Interviewer: The target is a PilT-like protein from an unclassified Candidatus Nitrotoga.

Target sequence: MIYLDTSFLTPLFREEATSAKVAEFLSQQAADTLAVSKWASIEFASLTSRDVRVNALTASQGHRLIAEFDLMVAISLVVLNPDANDFDLAQKYVTNFATQLRGPDALHLAVAHNNGMEFIATLDNRMLSAAKKLKVSARRVIS

Starting binder sequence: MSGLERFLYKIYPRIKKRDPEAYEKAKKVLKSFGISDEEIKKVDALIDSGKDKEAREYLKKLLQ

In silico complex, binder last:
């Protein structure tokens, strides 16, 4: 089972150079092999809220993107709900100061590790670097 | 076409066959892209006839 962080999902909803490759990778995966954290819903909503506040999107566009994200998650992904063990492990990860890890990214790593995910699919180079230092499997999976 | 649209037209036949709840939600997403109930019925008929490739191509055209 592959864990998807918010950076890997975002190109499905906001046009980027990686959008076509992300959609192709995800469509090739077998049913029930893709997981996301409930935390990603908050991160995507937060990114969208910021884009509306800085006039990169209208309010209507922002609401539509959040609705599309929620529906894609509901129809296609296994949702993992973070628990106390995940927050405890995320705290340990962020306390490893050499990783320069932030709390939101540490929670992704913790949830993926505690749920036995094969790897984290991410487009965030900081996540890839931190995962390597923590010996948590993370991959870009697209070029 | 958005990354979500590219993803959705490819996986829609699988969703329809597998999960009635996910199928209803997927139809709601297609309607949000402007696809009509009649067009969805045509896509579904192709899938029910075992013509998944044709269903994906028709749905792809509707999203363009």
């Amino acid at each position: 089972m592959i864990y998807l962080d918010t950076s890997f999902l975002t190109p499905l909803f906001r046009e980027e150079a990686t959008s076509a490759k992300v959609a192709e990778f995800l469509s090739q995966q077998a049913a029930d092999t893709l997981a996301v954290s409930k935390w990603a819903s908050i991160e995507f909503a937060s990114l969208t809220s910021r884009d509306v506040r800085v006039n990169a999107l209208t309010a209507s566009q922002g609401h539509r993107l959040i609705a599309e994200f929620d529906l894609m998650v509901a129809i296609s992904l296994v949702v993992l709900n973070p628990d106390a063990n995940d927050f405890d492990l995320a705290q340990k990860y962020v306390t490893n100061f050499a990783t320069q890890l932030r709390g939101p990214d540490a929670l992704h790593l913790a949830v993926a590790h505690n749920n036995g995910m094969e790897f984290i699919a991410t487009l965030d180079n900081r996540m890839l670097s931190a995962a390597k230092k923590l010996k948590v499997s993370a991959r870009r999976v697209i070029s | 076409m958005s990354g979500l649209e590219r993803f959705l037209y490819k996986i829609y036949p699988r969703i329809k066959k597998r999960d009635p709840e996910a199928y209803e939600k997927a139809k709601k997403v297609l309607k949000s892209f402007g696809i009509s109930d009649e067009e969805i019925k045509k896509v579904d008929a192709l899938i029910d006839s075992g013509k998944d490739k044709e269903a994906r191509e028709y749905l792809k055209k509707l999203l363009q």

Designer: Every structure and outcome here is computed rather than measured.

Interviewer: The first trial changes the binder's L to R at position 4, K to Y at 10 and F to Y at 33. L4, in helix 1, packs against target F13, E68 and M72, with a backbone hydrogen bond to L12. K10 rests on target S27, and F33, in helix 2, grazes E68. How do you rate these edits?

Designer: Harmful to binding, most likely. No reliable pose emerges. A charge among greasy side chains at position 4 may be the trouble, though the edits are not separated.

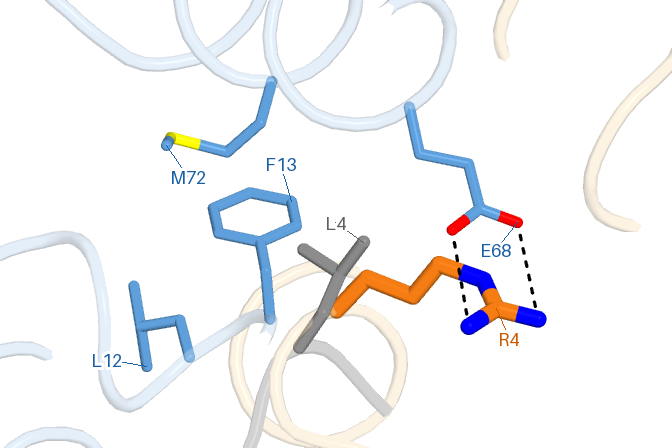
L to R at position 4 beside target L12, F13, E68 and M72, with old side chains gray, new ones orange and target residues blue. Only one of the repeated predictions is pictured each time, with dashes for its possible hydrogen bonds; the text follows the consensus of the predictions, so the two can differ.

Interviewer: Next come G to V at position 3, F to A at 7, I to N at 15 and A to F at 22. G3 brushes target L12 and A23, F7 lies against L26, S27, M72 and S76, and I15 and A22 meet I75. Tighter, looser or the same?

Designer: Looser, by prediction, with no convincing placement. Losing the ring at 7 plausibly empties a broad contact.

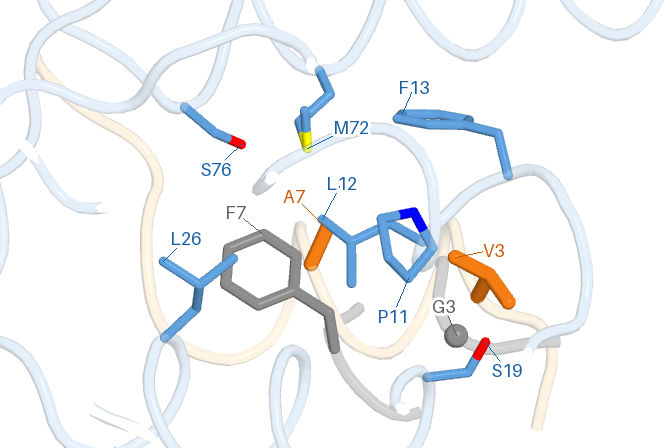
F to A at 7 and G to V at 3, near target L12, L26 and M72.

Interviewer: Take L to F at position 4, R to Q at 6 and F to R at 7. L4 and F7 flank target M72, and R6 touches A20. Does this variant retain less affinity?

Designer: Yes, less is predicted, and the pose is uncertain. Arginine may suit the surface at target L26 and M72 poorly, but no edit can be singled out.

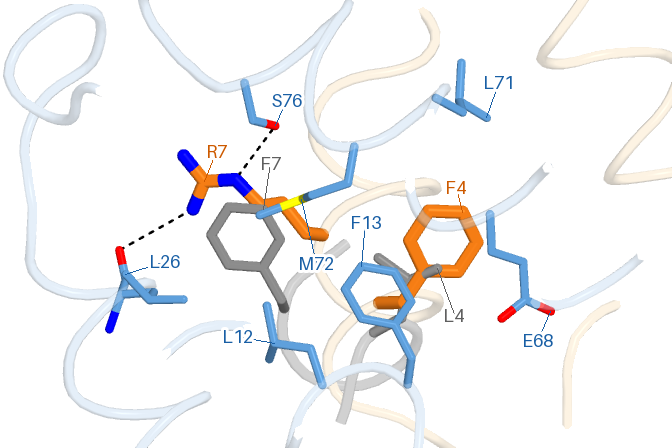
F to R at 7 and L to F at 4, near target F13, L26 and M72.

Interviewer: Now L to P at position 4, R to Q at 14 and A to G at 22. L4 bonds to target L12, R14 to the Q29 backbone, and A22 touches I75. Would these compromise the hold?

Designer: Yes, probably; no dependable pose forms. Proline lacks a backbone hydrogen to donate, and both it and glycine can unsettle helices.

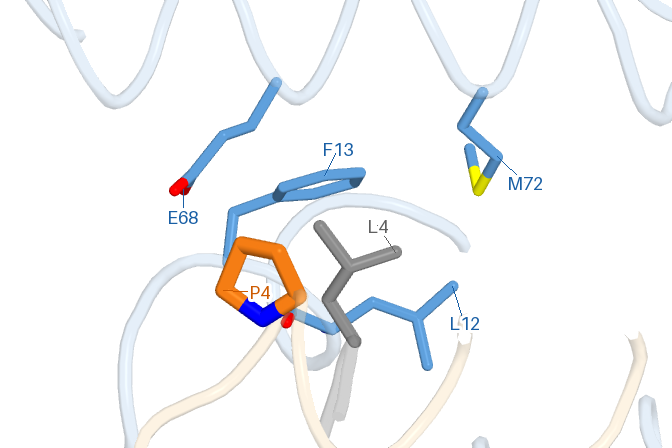
L to P at 4, beside target L12, F13, E68 and M72.

Interviewer: Consider L to M at position 4, R to F at 14 and F to W at 33, which sit by target F13, Q29 and E68 respectively. Is the binder less effective?

Designer: Yes, as modelled, and its placement is unresolved. Phenylalanine cannot reproduce R14's side-chain hydrogen bond, which may contribute.

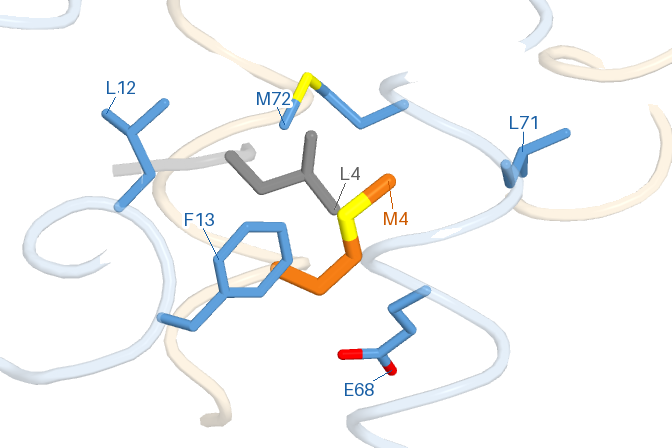
L to M at 4, beside target F13, L71 and M72.

Interviewer: Rate S to I at position 2, G to Y at 3, F to A at 7 and K to Q at 25. S2, in a loop, and G3 skim target L12. F7 covers L26 and M72, and K25 lies on A74 and I75.

Designer: Likely harmful, again without a trustworthy pose. Tyrosine could crowd the target while alanine leaves a gap. The starting binder remains the best design so far.

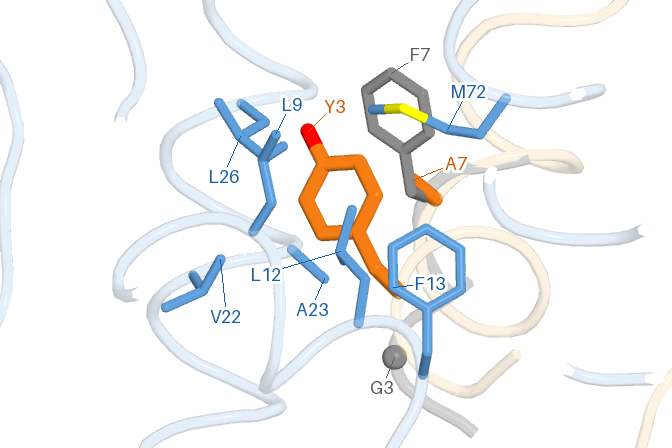
G to Y at 3 and F to A at 7 near target L12 and L26, with the variant laid onto the earlier design's pose.

Interviewer: What is your verdict on V to A at position 29, where helix 2 packs against target L71?

Designer: Tighter, the prediction says, so the edit is kept. A29 only grazes target L71. Binder K25 moves from I75 to L71, and L4 loses M72. A smaller side chain may let the helix settle differently, but the contacts don't explain the gain.

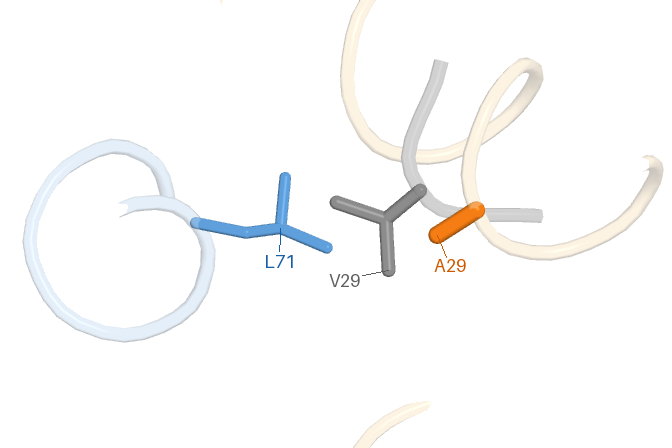
V to A at 29, beside target L71.

Interviewer: Then L to F at position 4, R to H at 18 and A to R at 22. L4 now packs on target F13 and E68, R18 hardly reaches A31, and A22 touches I75. Is less affinity retained?

Designer: No, far more is predicted, and all three carry forward. F4 keeps the L12 bond and adds target L71, M72 and I75. R22 forms a salt bridge with target D32, hydrogen-bonds to the A74 and L77 backbones, and leans on I75 and S76. H18 has no lasting contact, while G3 gains a backbone bond to target L12. The ring probably fills a hydrophobic hollow while arginine reaches its polar rim, though credit cannot be divided.

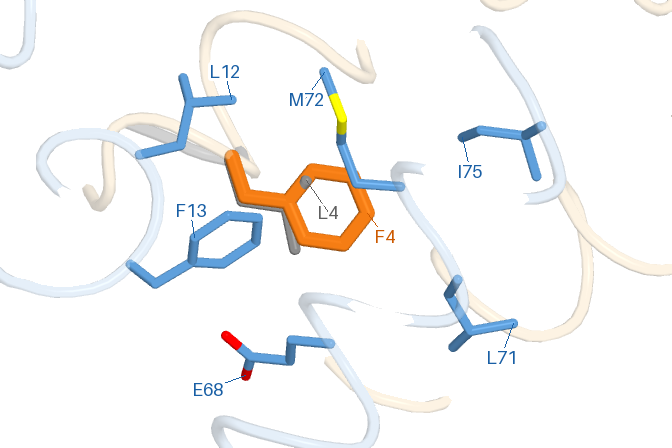
L to F at 4, beside target F13, L71, M72 and I75.

Interviewer: Next are F to V at position 4, I to L at 15, K to Y at 25 and F to Q at 33. F4 occupies that hollow, I15 brushes target I75, K25 meets A74 and F33 rests on E68. Would the hold suffer?

Designer: Yes, severely in the prediction, which finds no settled pose. Valine is probably too short to span the hollow, although the other edits could contribute.

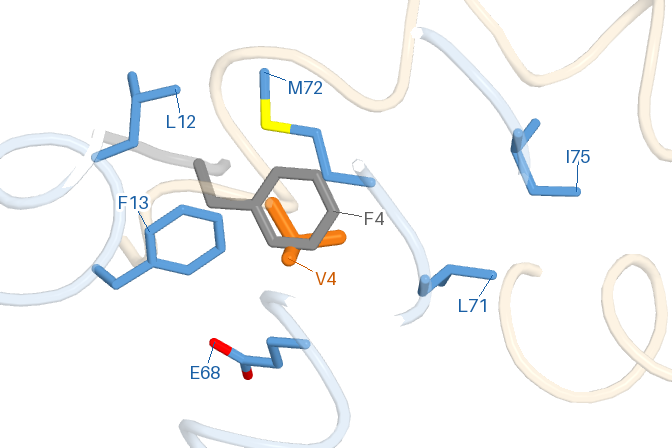
F to V at 4, beside target F13, L71, M72 and I75.

Interviewer: What about F to M at position 4, I to V at 11 and R to Y at 22? F4 spans target F13 to I75, I11 touches S27 and R22 pairs with D32. Less effective?

Designer: Yes, predicted binding is much weaker. M4 keeps target L12, L71 and M72 but loses F13, E68 and I75. V11 still meets S27. Y22 bonds to the A74 backbone but cannot form the salt bridge. Two anchors seem to weaken together.

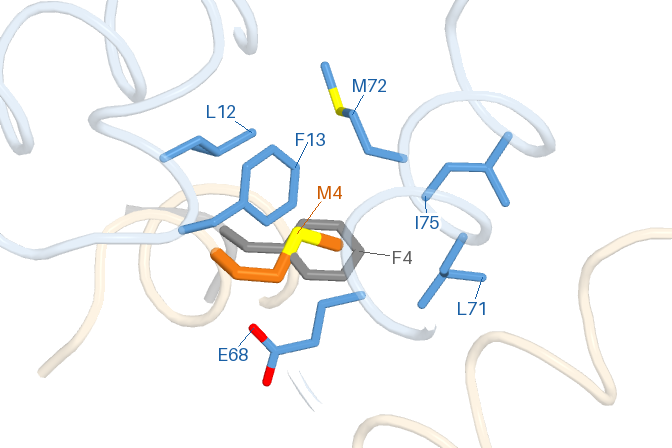
F to M at 4, beside target F13, L71 and M72.

Interviewer: Rate R to K at position 6, R to Y at 22, A to F at 26 and K to D at 28. R6 contacts target A20, R22 bridges to D32, A26 skims I75 and K28 lies on L71.

Designer: Very harmful, most likely. K6 barely reaches the target and D28 disengages. F26 packs against target I75 and S76, and Y22 hydrogen-bonds to D32. That neutral bond may be a poor substitute for a charge pair, especially with binder E21 now near the same acid.

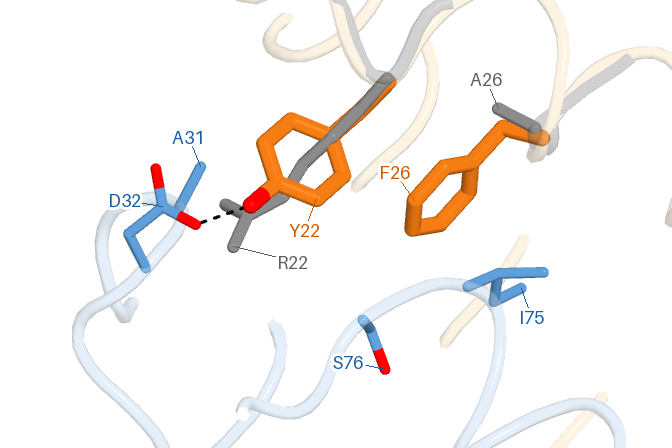
R to Y at 22 and A to F at 26 near target D32 and I75, with the old binder laid onto the new pose.

Interviewer: Your verdict on I to T at position 11, R to N at 22 and A to E at 26? Their present partners include target S27, D32 and, faintly, I75.

Designer: Much looser, as computed. T11 keeps target S27. N22 bonds to the I75 backbone but misses D32, and E26 presses an acid against greasy I75. Either could be costly.

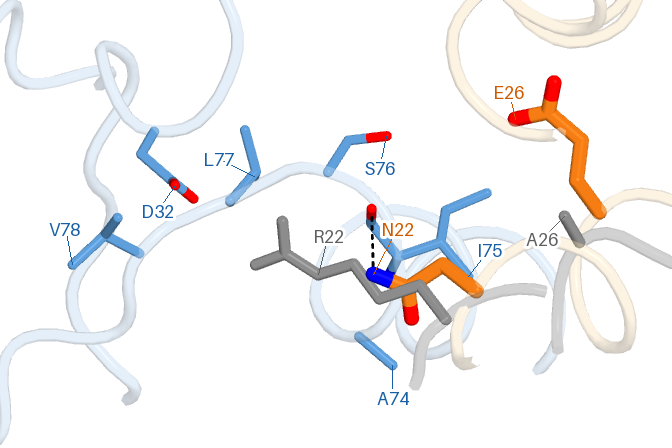
R to N at 22 and A to E at 26, near target D32 and I75.

Interviewer: Now R to Q at position 14 alone. R14 bonds to the target's Q29 backbone and packs on A31. Is less affinity retained?

Designer: Yes, less is expected. Q14 makes no stable contact, and F4 loses target I75. Glutamine is probably too short to reach that target loop.

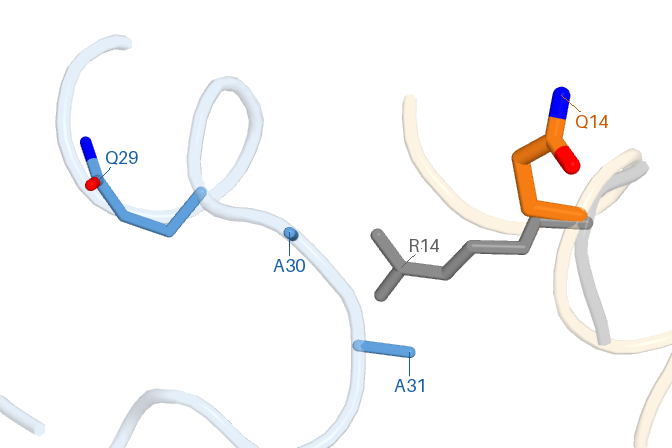
R to Q at 14, near target Q29, A30 and A31.

Interviewer: Would I to P at position 11, R to N at 22 and F to Y at 33 compromise the hold? They currently engage target S27, D32 and E68.

Designer: Yes, the predicted loss is large. The pose shifts: P11 lands on target I75, N22 on L71 and I75, and Y33 comes away. Binder E5 approaches target E68, a like charge. Proline may distort helix 1, and the salt bridge is gone too.

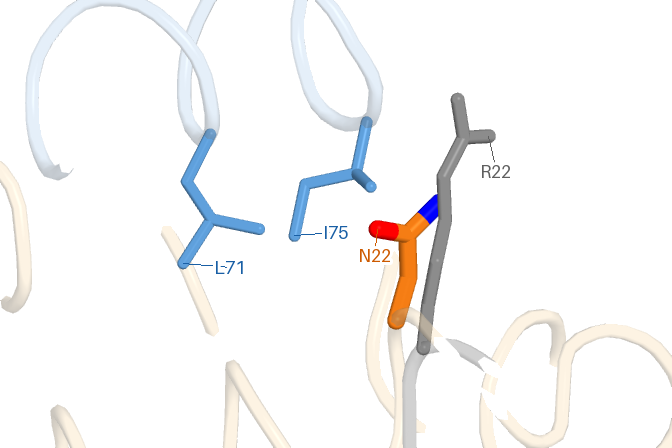
R to N at 22 near target L71 and I75, with the old binder laid onto the new pose.

Interviewer: Take F to E at position 4, where the ring contacts target F13, E68, L71, M72 and I75. Is the binder less effective?

Designer: Yes, far less by prediction, with no credible pose. Glutamate would bury a charge in a mostly nonpolar hollow, next to the target's own acidic E68.

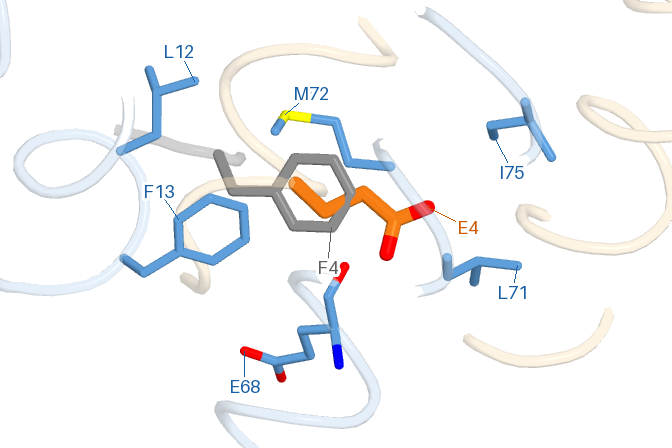
F to E at 4, beside target F13, E68, L71 and M72.

Interviewer: Rate G to T at position 3. The G3 backbone hydrogen-bonds to target L12 and E15.

Designer: Harmful, most likely. T3 touches target L12 and S19 and adds a bond to E15, but the L12 backbone bond goes. F4 also loses target I75, and F7 loses S76. A side chain here may nudge helix 1 out of place.

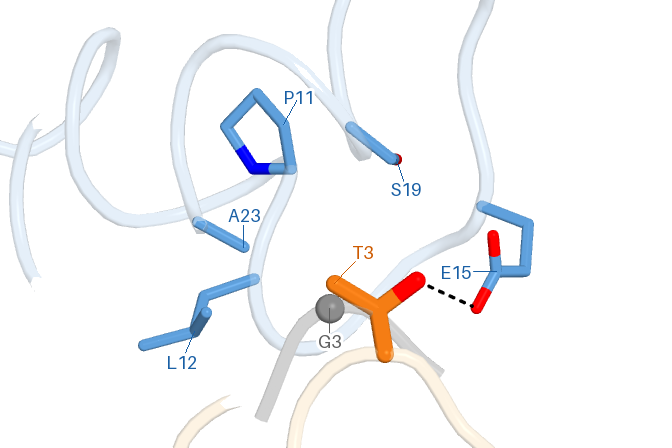
G to T at 3, beside target L12, E15 and S19.

Interviewer: And F to Y at position 4, in the hollow by target F13 and M72: tighter, looser or the same?

Designer: Far looser in the prediction, which cannot place the binder reliably. Only a hydroxyl is added, so the hollow seems to lack either room or a bonding partner for it.

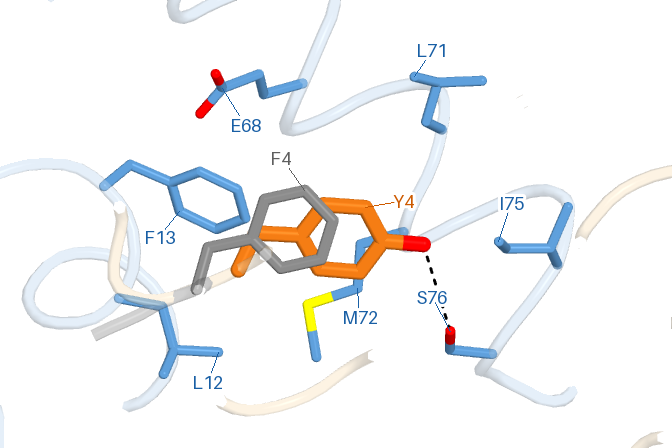
F to Y at 4, beside target F13, M72, I75 and S76.

Interviewer: Does A to N at position 26, which just brushes target I75, leave less affinity?

Designer: Yes, much less is predicted. N26 packs against target A74 and I75, but G3 loses both backbone bonds and F4 loses I75. The extra bulk may lever the binder away, which would also fit the phenylalanine and glutamate variants here.

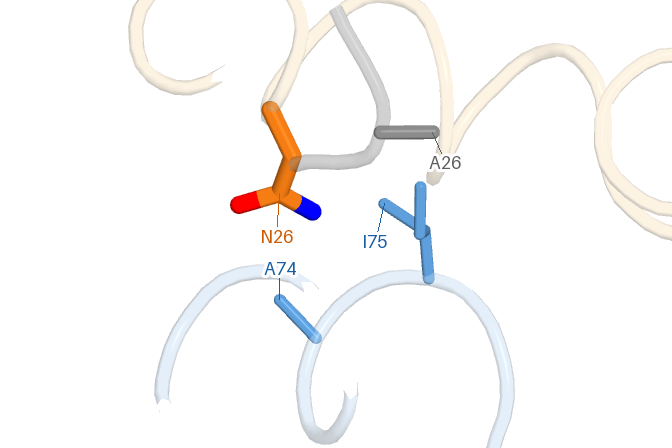
A to N at 26 near target A74 and I75, with the old binder laid onto the new pose.

Interviewer: Consider F to H at position 7, I to V at 15, K to Y at 25 and S to L at 32. F7 packs on target L26, S27, M72 and S76, I15 grazes I75, K25 touches A74, and S32 has no regular partner. Would these compromise the hold?

Designer: Unlikely; the hold is predicted to tighten, and all four are kept. H7 preserves packing on target L26, M72 and S76 and hydrogen-bonds to S27 and S76, so a polar ring seems to suit this mixed surface. Y25 covers target L71, A74 and I75. L32 packs against target R64 and bonds to it through its own backbone. V15 still only grazes I75. No edit is isolated, so the gain belongs to the set.

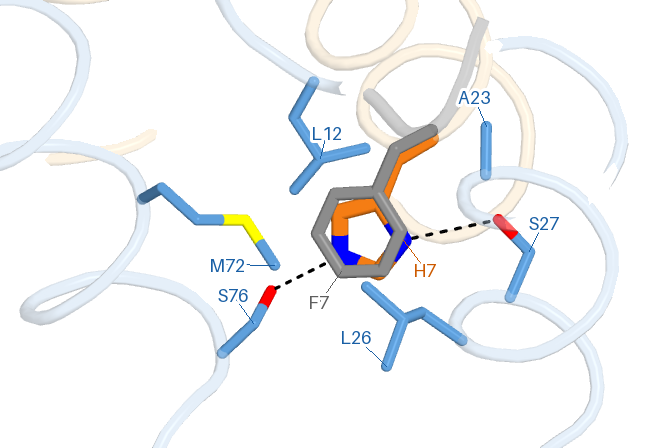
F to H at 7, beside target L26, S27, M72 and S76.

Interviewer: Which design is best overall?

Designer: That one, predicted to bind far better than the start, with a confidently modelled interface.

Final binder sequence: MSGFERHLYKIYPRVKKHDPERYEYAKKALKLFGISDEEIKKVDALIDSGKDKEAREYLKKLLQ

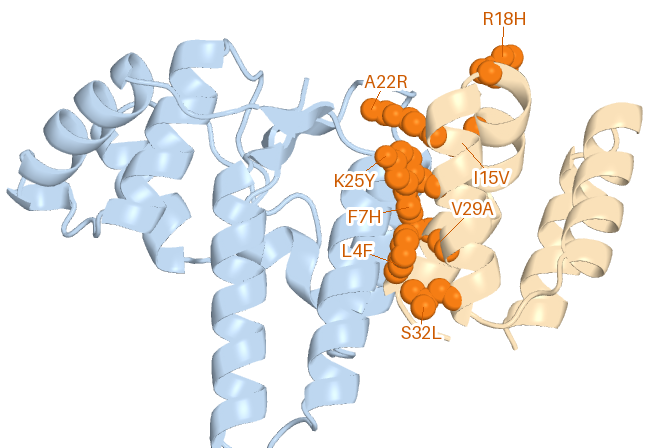
The whole final complex, with the target pale blue, the binder pale orange and side chains that differ from the start as orange spheres.

Interviewer: What does this target want from a binder?

Designer: On helix 1, the predictions favor phenylalanine at 4, filling the hollow of target F13, L71, M72 and I75. Beside it they favor glycine at 3, with both backbones bonded to target L12, and a long arginine at 14 reaching the target loop at A31. On helix 2, they favor small alanines at 26 and 29, facing target I75 and L71.

From combined edits, and so less certainly, they favor arginine at 22 for target D32, a ring at 7 that can bond to the target's serines, tyrosine at 25 over its hydrophobic helix face, and leucine at 32 against R64.

They argue against charge or a hydroxyl at 4, added bulk at 3 or 26, proline in helix 1, and giving up the salt bridge at 22. Extra local contacts tend not to pay when they displace these anchors.